Side-chain preferences of a nanobody designed against a DUF3263 protein

The starting design was a nanobody (VHH) modelled with all three complementarity-determining regions (CDRs) against a DUF3263 domain-containing protein from Actinomycetes. All structures and outcomes described here were computed, and none was tested experimentally.

Target sequence: MALSQLDLAVLAVERRTFRRRGEKEQAVRDELDLSATRYYQRLNALLDDPEALAADPVLVGRLRRLRDERTAGRDLDVGPAPRGQRDDRQDPPG

Starting nanobody: EVQLVESGGGLVQAGGSLRLSCAASGRTSNIVAMGWFRQAPGKERTFVARILWGLAITYYADSVKGRFTISRDNAKNTVYLQMNSLKPEDTAIYYCAARGRGPKSNAYGYWGQGTQVTVSS

Residues are numbered sequentially along each chain, without an antibody numbering scheme. The nanobody sat across two helical stretches of the target and an adjoining loop. CDR2 lay against target Gln5, Leu6, Leu32 and Leu34, while CDR3 hydrogen-bonded to target Arg29 and Asp30, the latter also touched by CDR1. Target Asp33, in the loop, was surrounded by binder Ala33, Arg50, Leu52, Arg99 and Tyr108. Each round mutated the best design so far, termed the parent sequence, and was judged against it.

1. I57S replaced a CDR2 isoleucine that rested against target Gln5 and Leu6. The mutation was predicted to weaken binding and was discarded. No reliable pose emerged, possibly because serine is too small and polar to cover the target leucine.

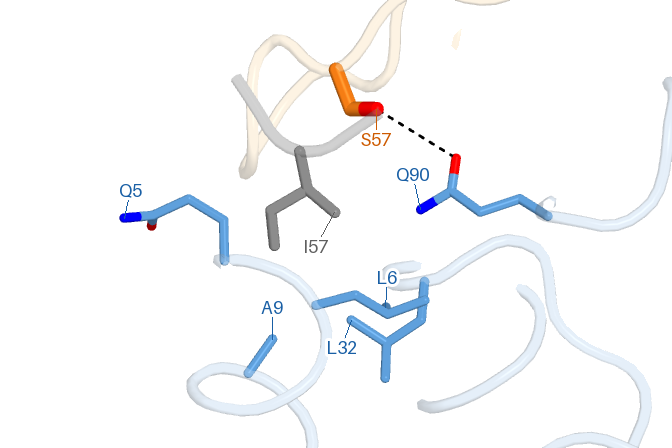
I57S near target Gln5, Leu6 and Leu32, with the old side chain in gray, the new one in orange and target residues in blue. Dashes in these pictures mark polar contacts in a single prediction; the description keeps to bonds found in a majority of the models.

2. R50Y changed the CDR2 arginine that lay against target Asp33, forming a salt bridge to its side chain and a hydrogen bond to its backbone. The variant was a poorer predicted binder, and the parent sequence stood. Its placement was uncertain, and the likely cost was the charge pairing, which a neutral tyrosine cannot supply.

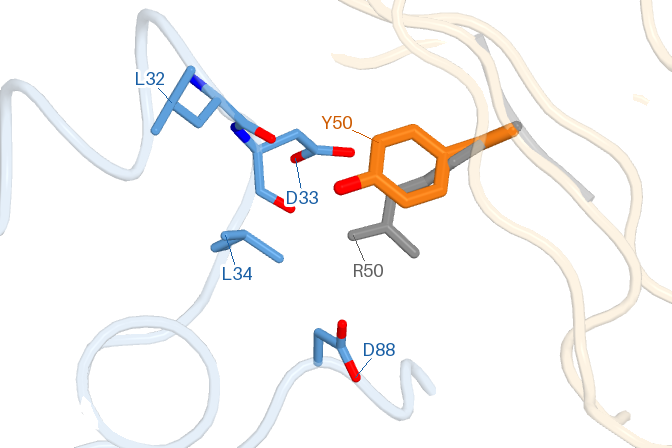
R50Y laid onto the parent pose, beside target Leu32, Asp33 and Leu34.

3. R50H put histidine in place of the same partner of target Asp33. This was predicted to be damaging and was not kept. The complex could not be modelled confidently. Histidine is shorter than arginine and mostly uncharged at neutral pH, so both substitutions suggested a need for reach and positive charge.

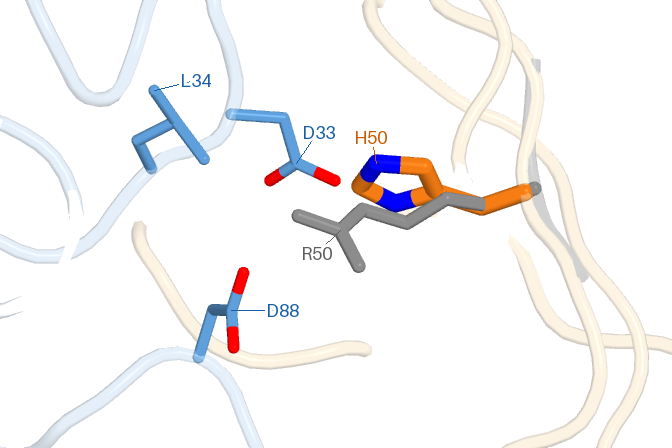
R50H laid onto the parent pose, beside target Asp33 and Leu34.

4. L55D altered a CDR2 leucine that only grazed target Glu31 and Leu32. The resulting design was expected to be a weaker binder and was dropped. It had no dependable pose, perhaps because the new carboxylate was repelled by target Glu31 and its acidic neighbours.

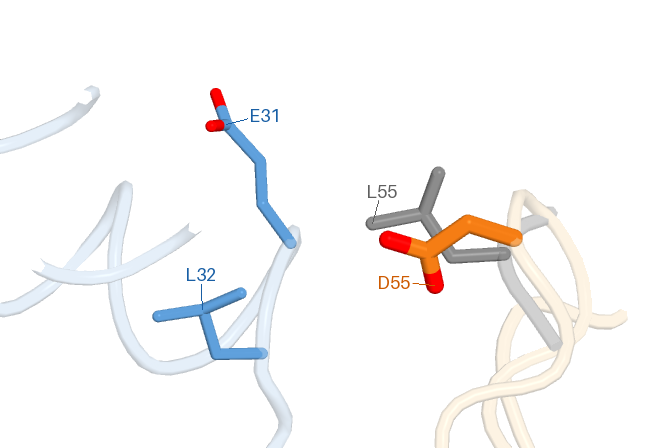
L55D superimposed on the parent pose, with target Glu31 and Leu32.

5. R99D reversed the charge of a CDR3 arginine that formed a salt bridge with target Asp33 and, despite their like charges, lay against target Arg29 and hydrogen-bonded to its backbone. The modelled interface deteriorated, so arginine stayed. No convincing pose was found; an acid facing target Asp33 would be expected to turn attraction into repulsion.

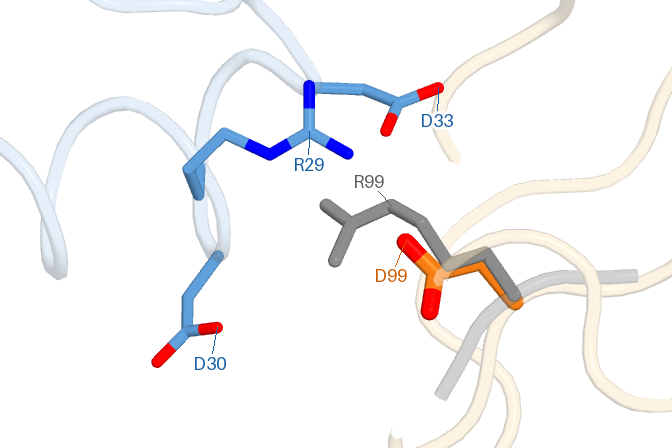
R99D laid onto the parent pose, among target Arg29, Asp30 and Asp33.

6. L55I exchanged the leucine at the fringe of target Glu31 and Leu32 for its isomer. The mutation was predicted to be tolerated, without displacing the parent sequence. Ile55 leaned on target Gln5, a contact that apparently added little.

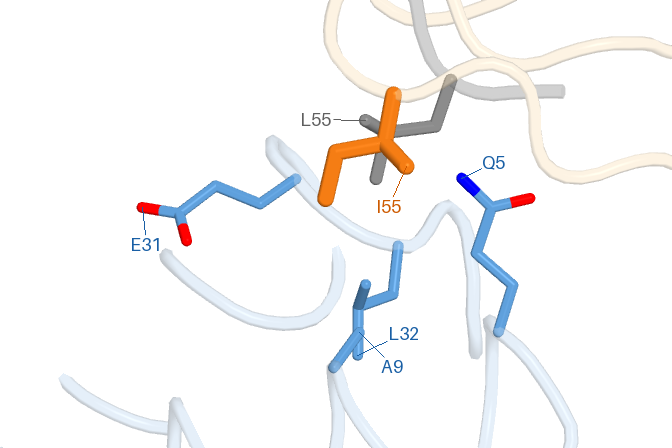
L55I with target Gln5, Ala9, Glu31 and Leu32.

7. R101T shortened a CDR3 residue in marginal contact with target Asp30. Predicted binding was essentially unchanged, and the parent sequence was retained. Threonine made no persistent contact with the target, suggesting that this arginine's charge contributed little.

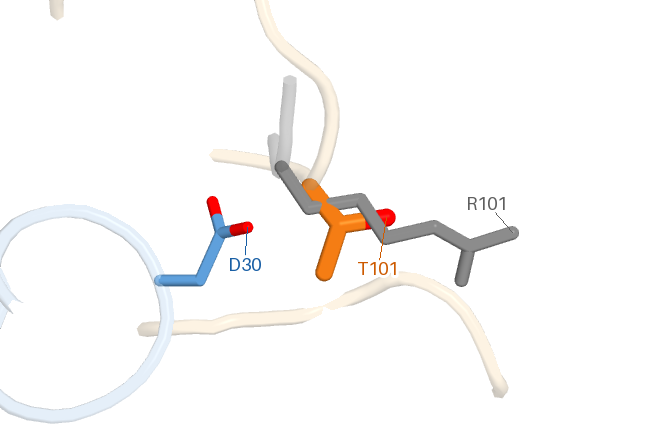
R101T beside target Asp30.

8. Y108G removed the CDR3 side chain that hydrogen-bonded to target Asp33. A poorer predicted binder resulted and was set aside. Its pose was unresolved. Glycine cannot reproduce the tyrosine's bond and may also have loosened the loop.

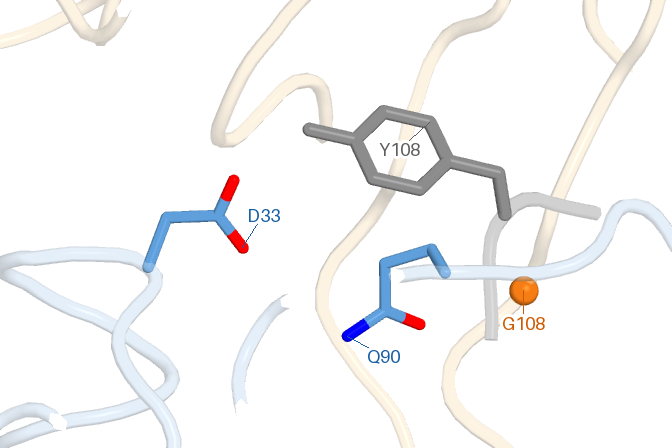
Y108G superimposed on the parent pose, with target Asp33 and Gln90.

9. V32S replaced a CDR1 valine that sat against target Asp30. The change was predicted to weaken binding and was not adopted. No trustworthy contacts could be assigned to serine, but the valine's bulk may have helped to seat CDR1 on the helix.

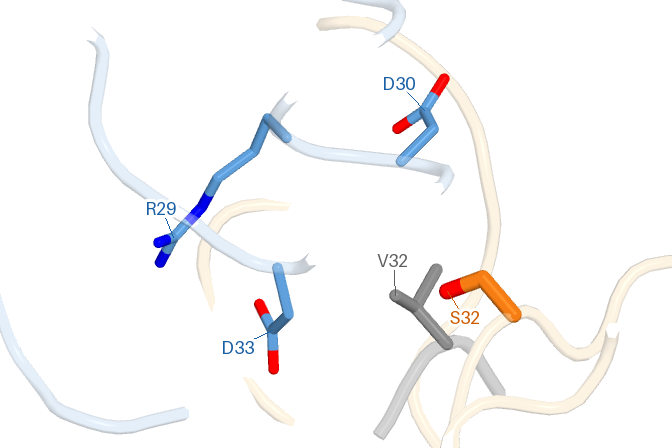
V32S near target Arg29, Asp30 and Asp33.

10. R50S, I57L and A107S were introduced together. Binder Arg50 had paired with target Asp33, Ile57 had covered target Gln5 and Leu6, and Ala107 in CDR3 had brushed target Gln90. The combination was predicted to be damaging and was rejected. It gave no reliable pose. Loss of the salt bridge would fit rounds 2 and 3, although the individual effects could not be separated.

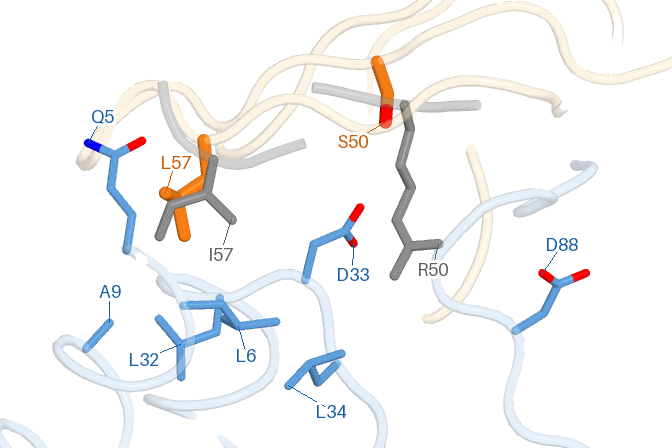
R50S and I57L with target Gln5, Leu6, Leu32 and Asp33.

11. A33K lengthened the binder's CDR1 alanine, which touched target Asp33. The modelled interface neither improved nor deteriorated, and alanine was kept. Lysine formed a salt bridge with target Asp33, and binder Arg99 gained one with target Asp30. However, the pose shifted: binder Arg50 lost its packing and backbone hydrogen bond with target Asp33, and binder Tyr59 left target Leu6. The gains and losses seemingly cancelled.

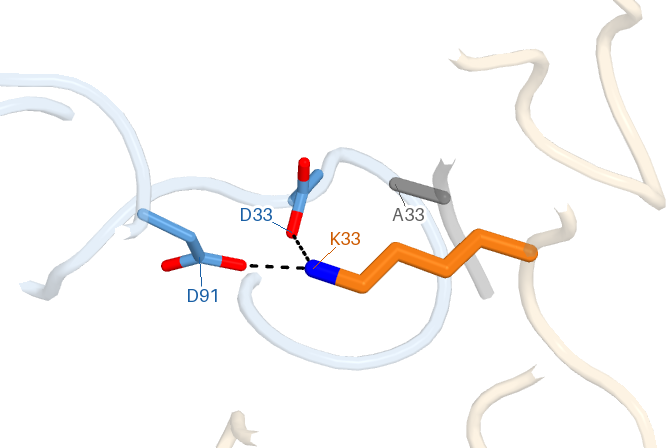
A33K with target Asp33 and Asp91.

12. L52V, R99W and R101G were combined. Binder Leu52 in CDR2 had rested on target Leu32 and Asp33, Arg99 had engaged target Arg29 and Asp33, and Arg101 had skimmed target Asp30. The variant was expected to be a weaker binder and went no further. It could not be placed with confidence. Removal of Arg99 was a plausible cause, given round 5, but was not isolated here.

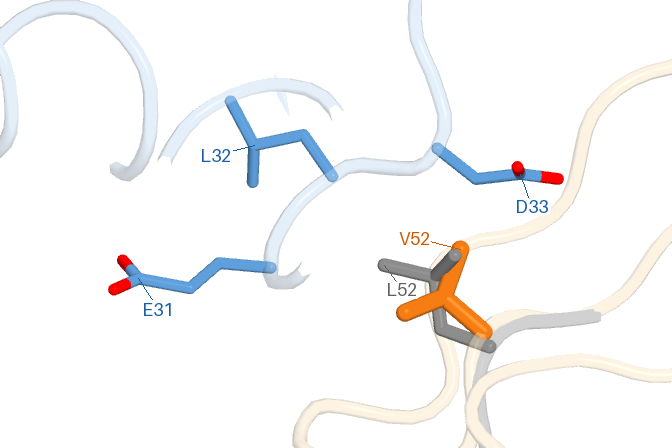
L52V laid onto the parent pose, beside target Glu31, Leu32 and Asp33.

13. P103S replaced a CDR3 proline that scarcely reached target Gln26. The mutation was predicted to strengthen binding, and the variant became the parent sequence. The backbone of Ser103 hydrogen-bonded to target Gln26 and Arg29, while binder Asn106 and Tyr108 gained packing against target Ser35 and Asp33, respectively. Proline restricts the backbone and lacks an amide hydrogen, so its replacement probably let the loop settle against the helix.

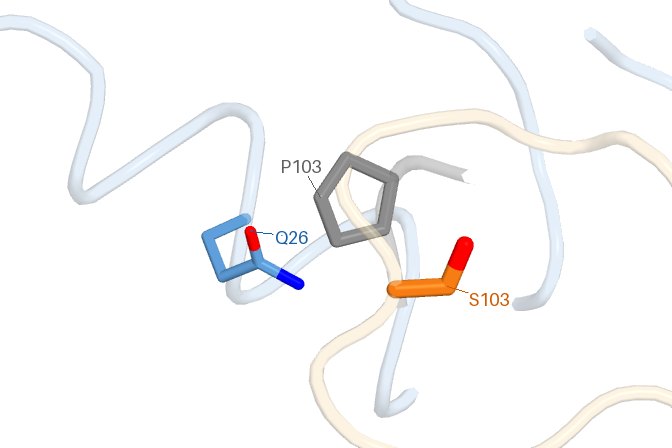
P103S beside target Gln26.

14. Y108L substituted the tyrosine that now both lay against and hydrogen-bonded to target Asp33. The modelled interface deteriorated sharply, and tyrosine was retained. No credible pose remained. Together with round 8, this suggested that hydrophobic bulk alone could not replace the hydroxyl-bearing ring.

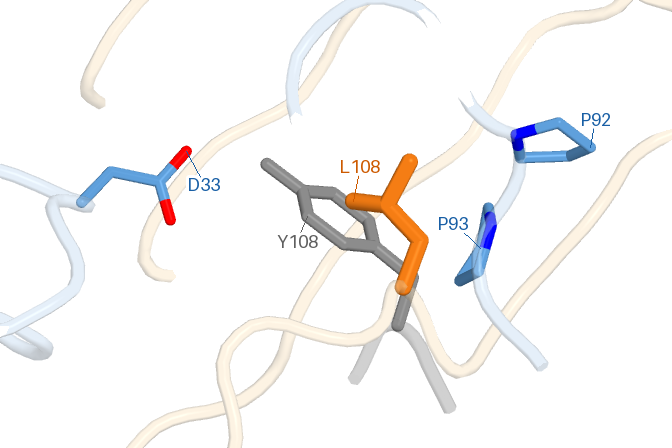
Y108L with target Asp33, Pro92 and Pro93.

15. I57L, this time alone, changed the branching of the side chain over target Gln5 and Leu6. The variant was a poorer predicted binder and was discarded. Leucine kept these contacts, but binder Tyr108 lost its packing against target Asp33. The local contacts did not explain the result, though this round and the first hinted that isoleucine's particular shape mattered.

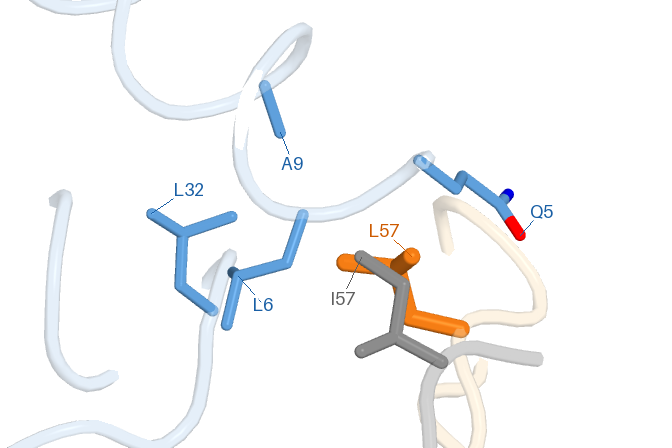
I57L near target Gln5, Leu6, Ala9 and Leu32.

16. L52V, W53L and R101K were made together. Binder Leu52 had contacted target Leu32 and Asp33, its CDR2 neighbour Trp53 had no lasting target contact, and Arg101 by now rested on target Asp30. The set was predicted to be advantageous, and all three entered the parent sequence. Val52 kept only the contact with target Leu32, Leu53 found no consistent partner, and Lys101 just grazed target Asp30. These contacts did not account for the gain, and no single mutation could be credited.

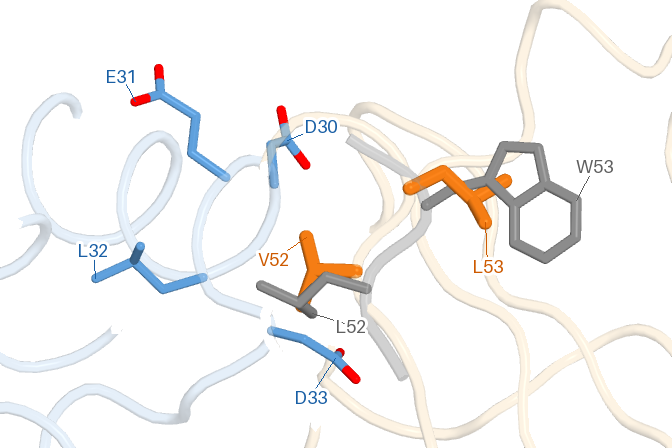
L52V and W53L with target Asp30, Glu31, Leu32 and Asp33.

17. L55N placed an amide where leucine now lightly touched target Gln5 and Ala9. This design was expected to be a stronger binder and was carried forward. Asn55 hydrogen-bonded through its backbone to target Gln5 and through its side chain to the backbone of target Glu31. Asparagine's neutral side chain can donate a hydrogen bond, which may explain why it fared better than isoleucine or aspartate had in the earlier parent sequence.

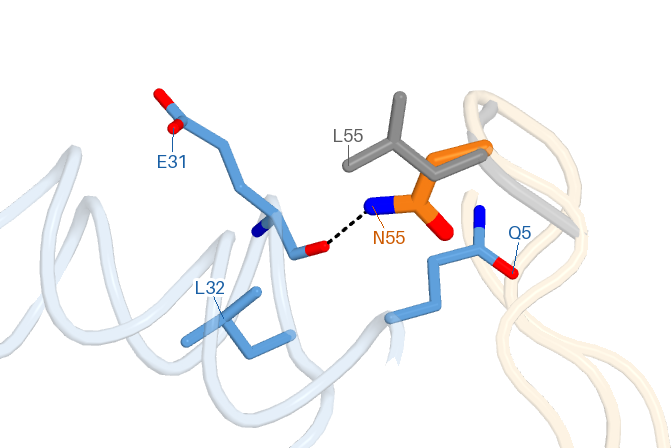
L55N with target Gln5, Glu31 and Leu32, the previous binder laid onto the new pose.

18. N106L replaced a CDR3 asparagine that lay against target Arg29 and Ser35 and hydrogen-bonded to the backbone of target Leu34. It was predicted to weaken binding and was not retained. Leucine touched target Arg29, Asp33, Leu34 and Ser35, but the broader packing apparently did not repay the lost hydrogen bond on this largely polar surface.

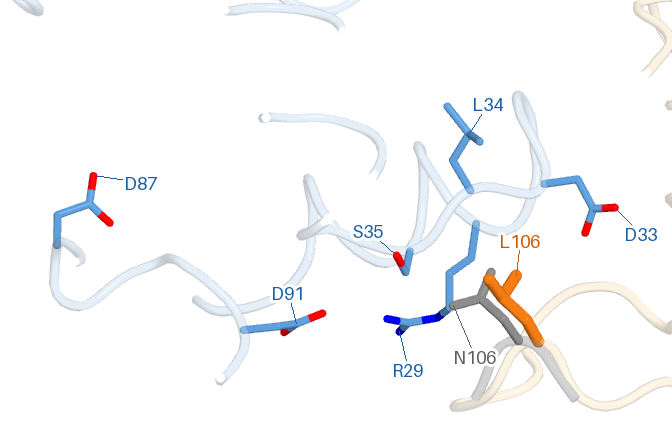
N106L among target Arg29, Asp33, Leu34 and Ser35.

19. A56G, I57L and N106L were applied jointly. Binder Ala56 in CDR2 had brushed target Gln5, Ile57 had covered target Gln5 and Leu6, and Asn106 had engaged target Arg29, Leu34 and Ser35. The modelled interface deteriorated, leaving the parent sequence in place. Gly56 remained peripheral, Leu57 additionally reached target Leu32, and Leu106 packed as in round 18. Binder Ala33, Phe47 and Tyr59 lost contact with target Asp33, Pro92 and Leu6, respectively. Both leucine mutations had been unfavourable alone and probably contributed, while the effect of glycine remained unknown.

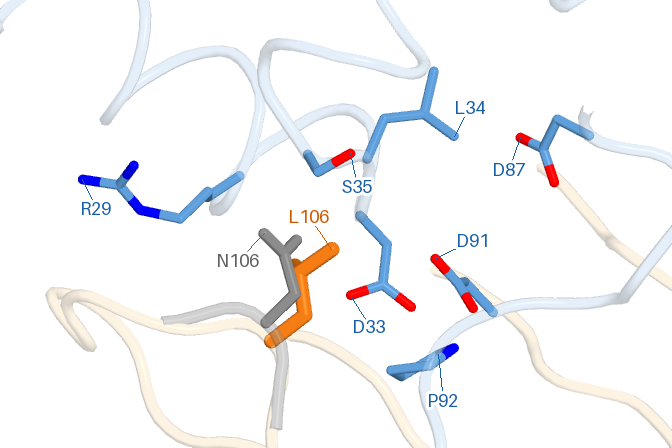
N106L in the combined variant, with target Arg29, Asp33, Leu34, Ser35 and Pro92.

The best design overall came from round 17 and carried L52V, W53L, L55N, R101K and P103S. It was a far better predicted binder than the starting nanobody, and its interface was modelled with confidence.

Final sequence: EVQLVESGGGLVQAGGSLRLSCAASGRTSNIVAMGWFRQAPGKERTFVARIVLGNAITYYADSVKGRFTISRDNAKNTVYLQMNSLKPEDTAIYYCAARGKGSKSNAYGYWGQGTQVTVSS

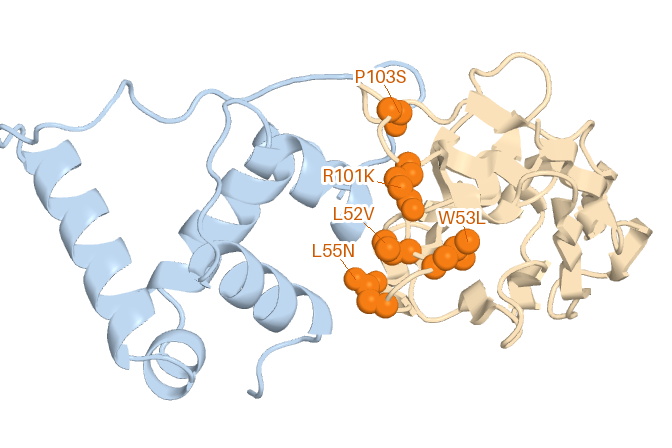
The final complex, with the target in pale blue, the binder in pale orange and side chains that differ from the start as orange spheres.

The predictions favoured a binder organised around target Asp33, with long, positive side chains from Arg50 and Arg99 forming salt bridges and Tyr108 supplying a hydrogen bond and aromatic packing. Beside this centre, target Leu6, Leu32 and Leu34 were covered by the hydrophobic side chains of binder Val52, Ile57 and Tyr59, with isoleucine preferred at position 57 over serine or leucine. Binder framework residues Phe37 and Phe47 met target Pro92 in the final model, although neither was varied.

Around that core, the predictions favoured neutral residues suited to hydrogen bonds involving the backbone: binder Asn55 with target Gln5 and Glu31, Gly102 with target Asp30, Ser103 with target Gln26 and Arg29, and Asn106 with target Leu34. An extra positive charge at binder position 33 brought no net benefit. The changes to avoid, as modelled, were replacing binder Arg50, Arg99 or Tyr108, placing an acid at position 55 or 99 opposite the target's acidic stretch, reducing Val32 to serine, and trading the hydrogen bond of Asn106 for hydrophobic contact.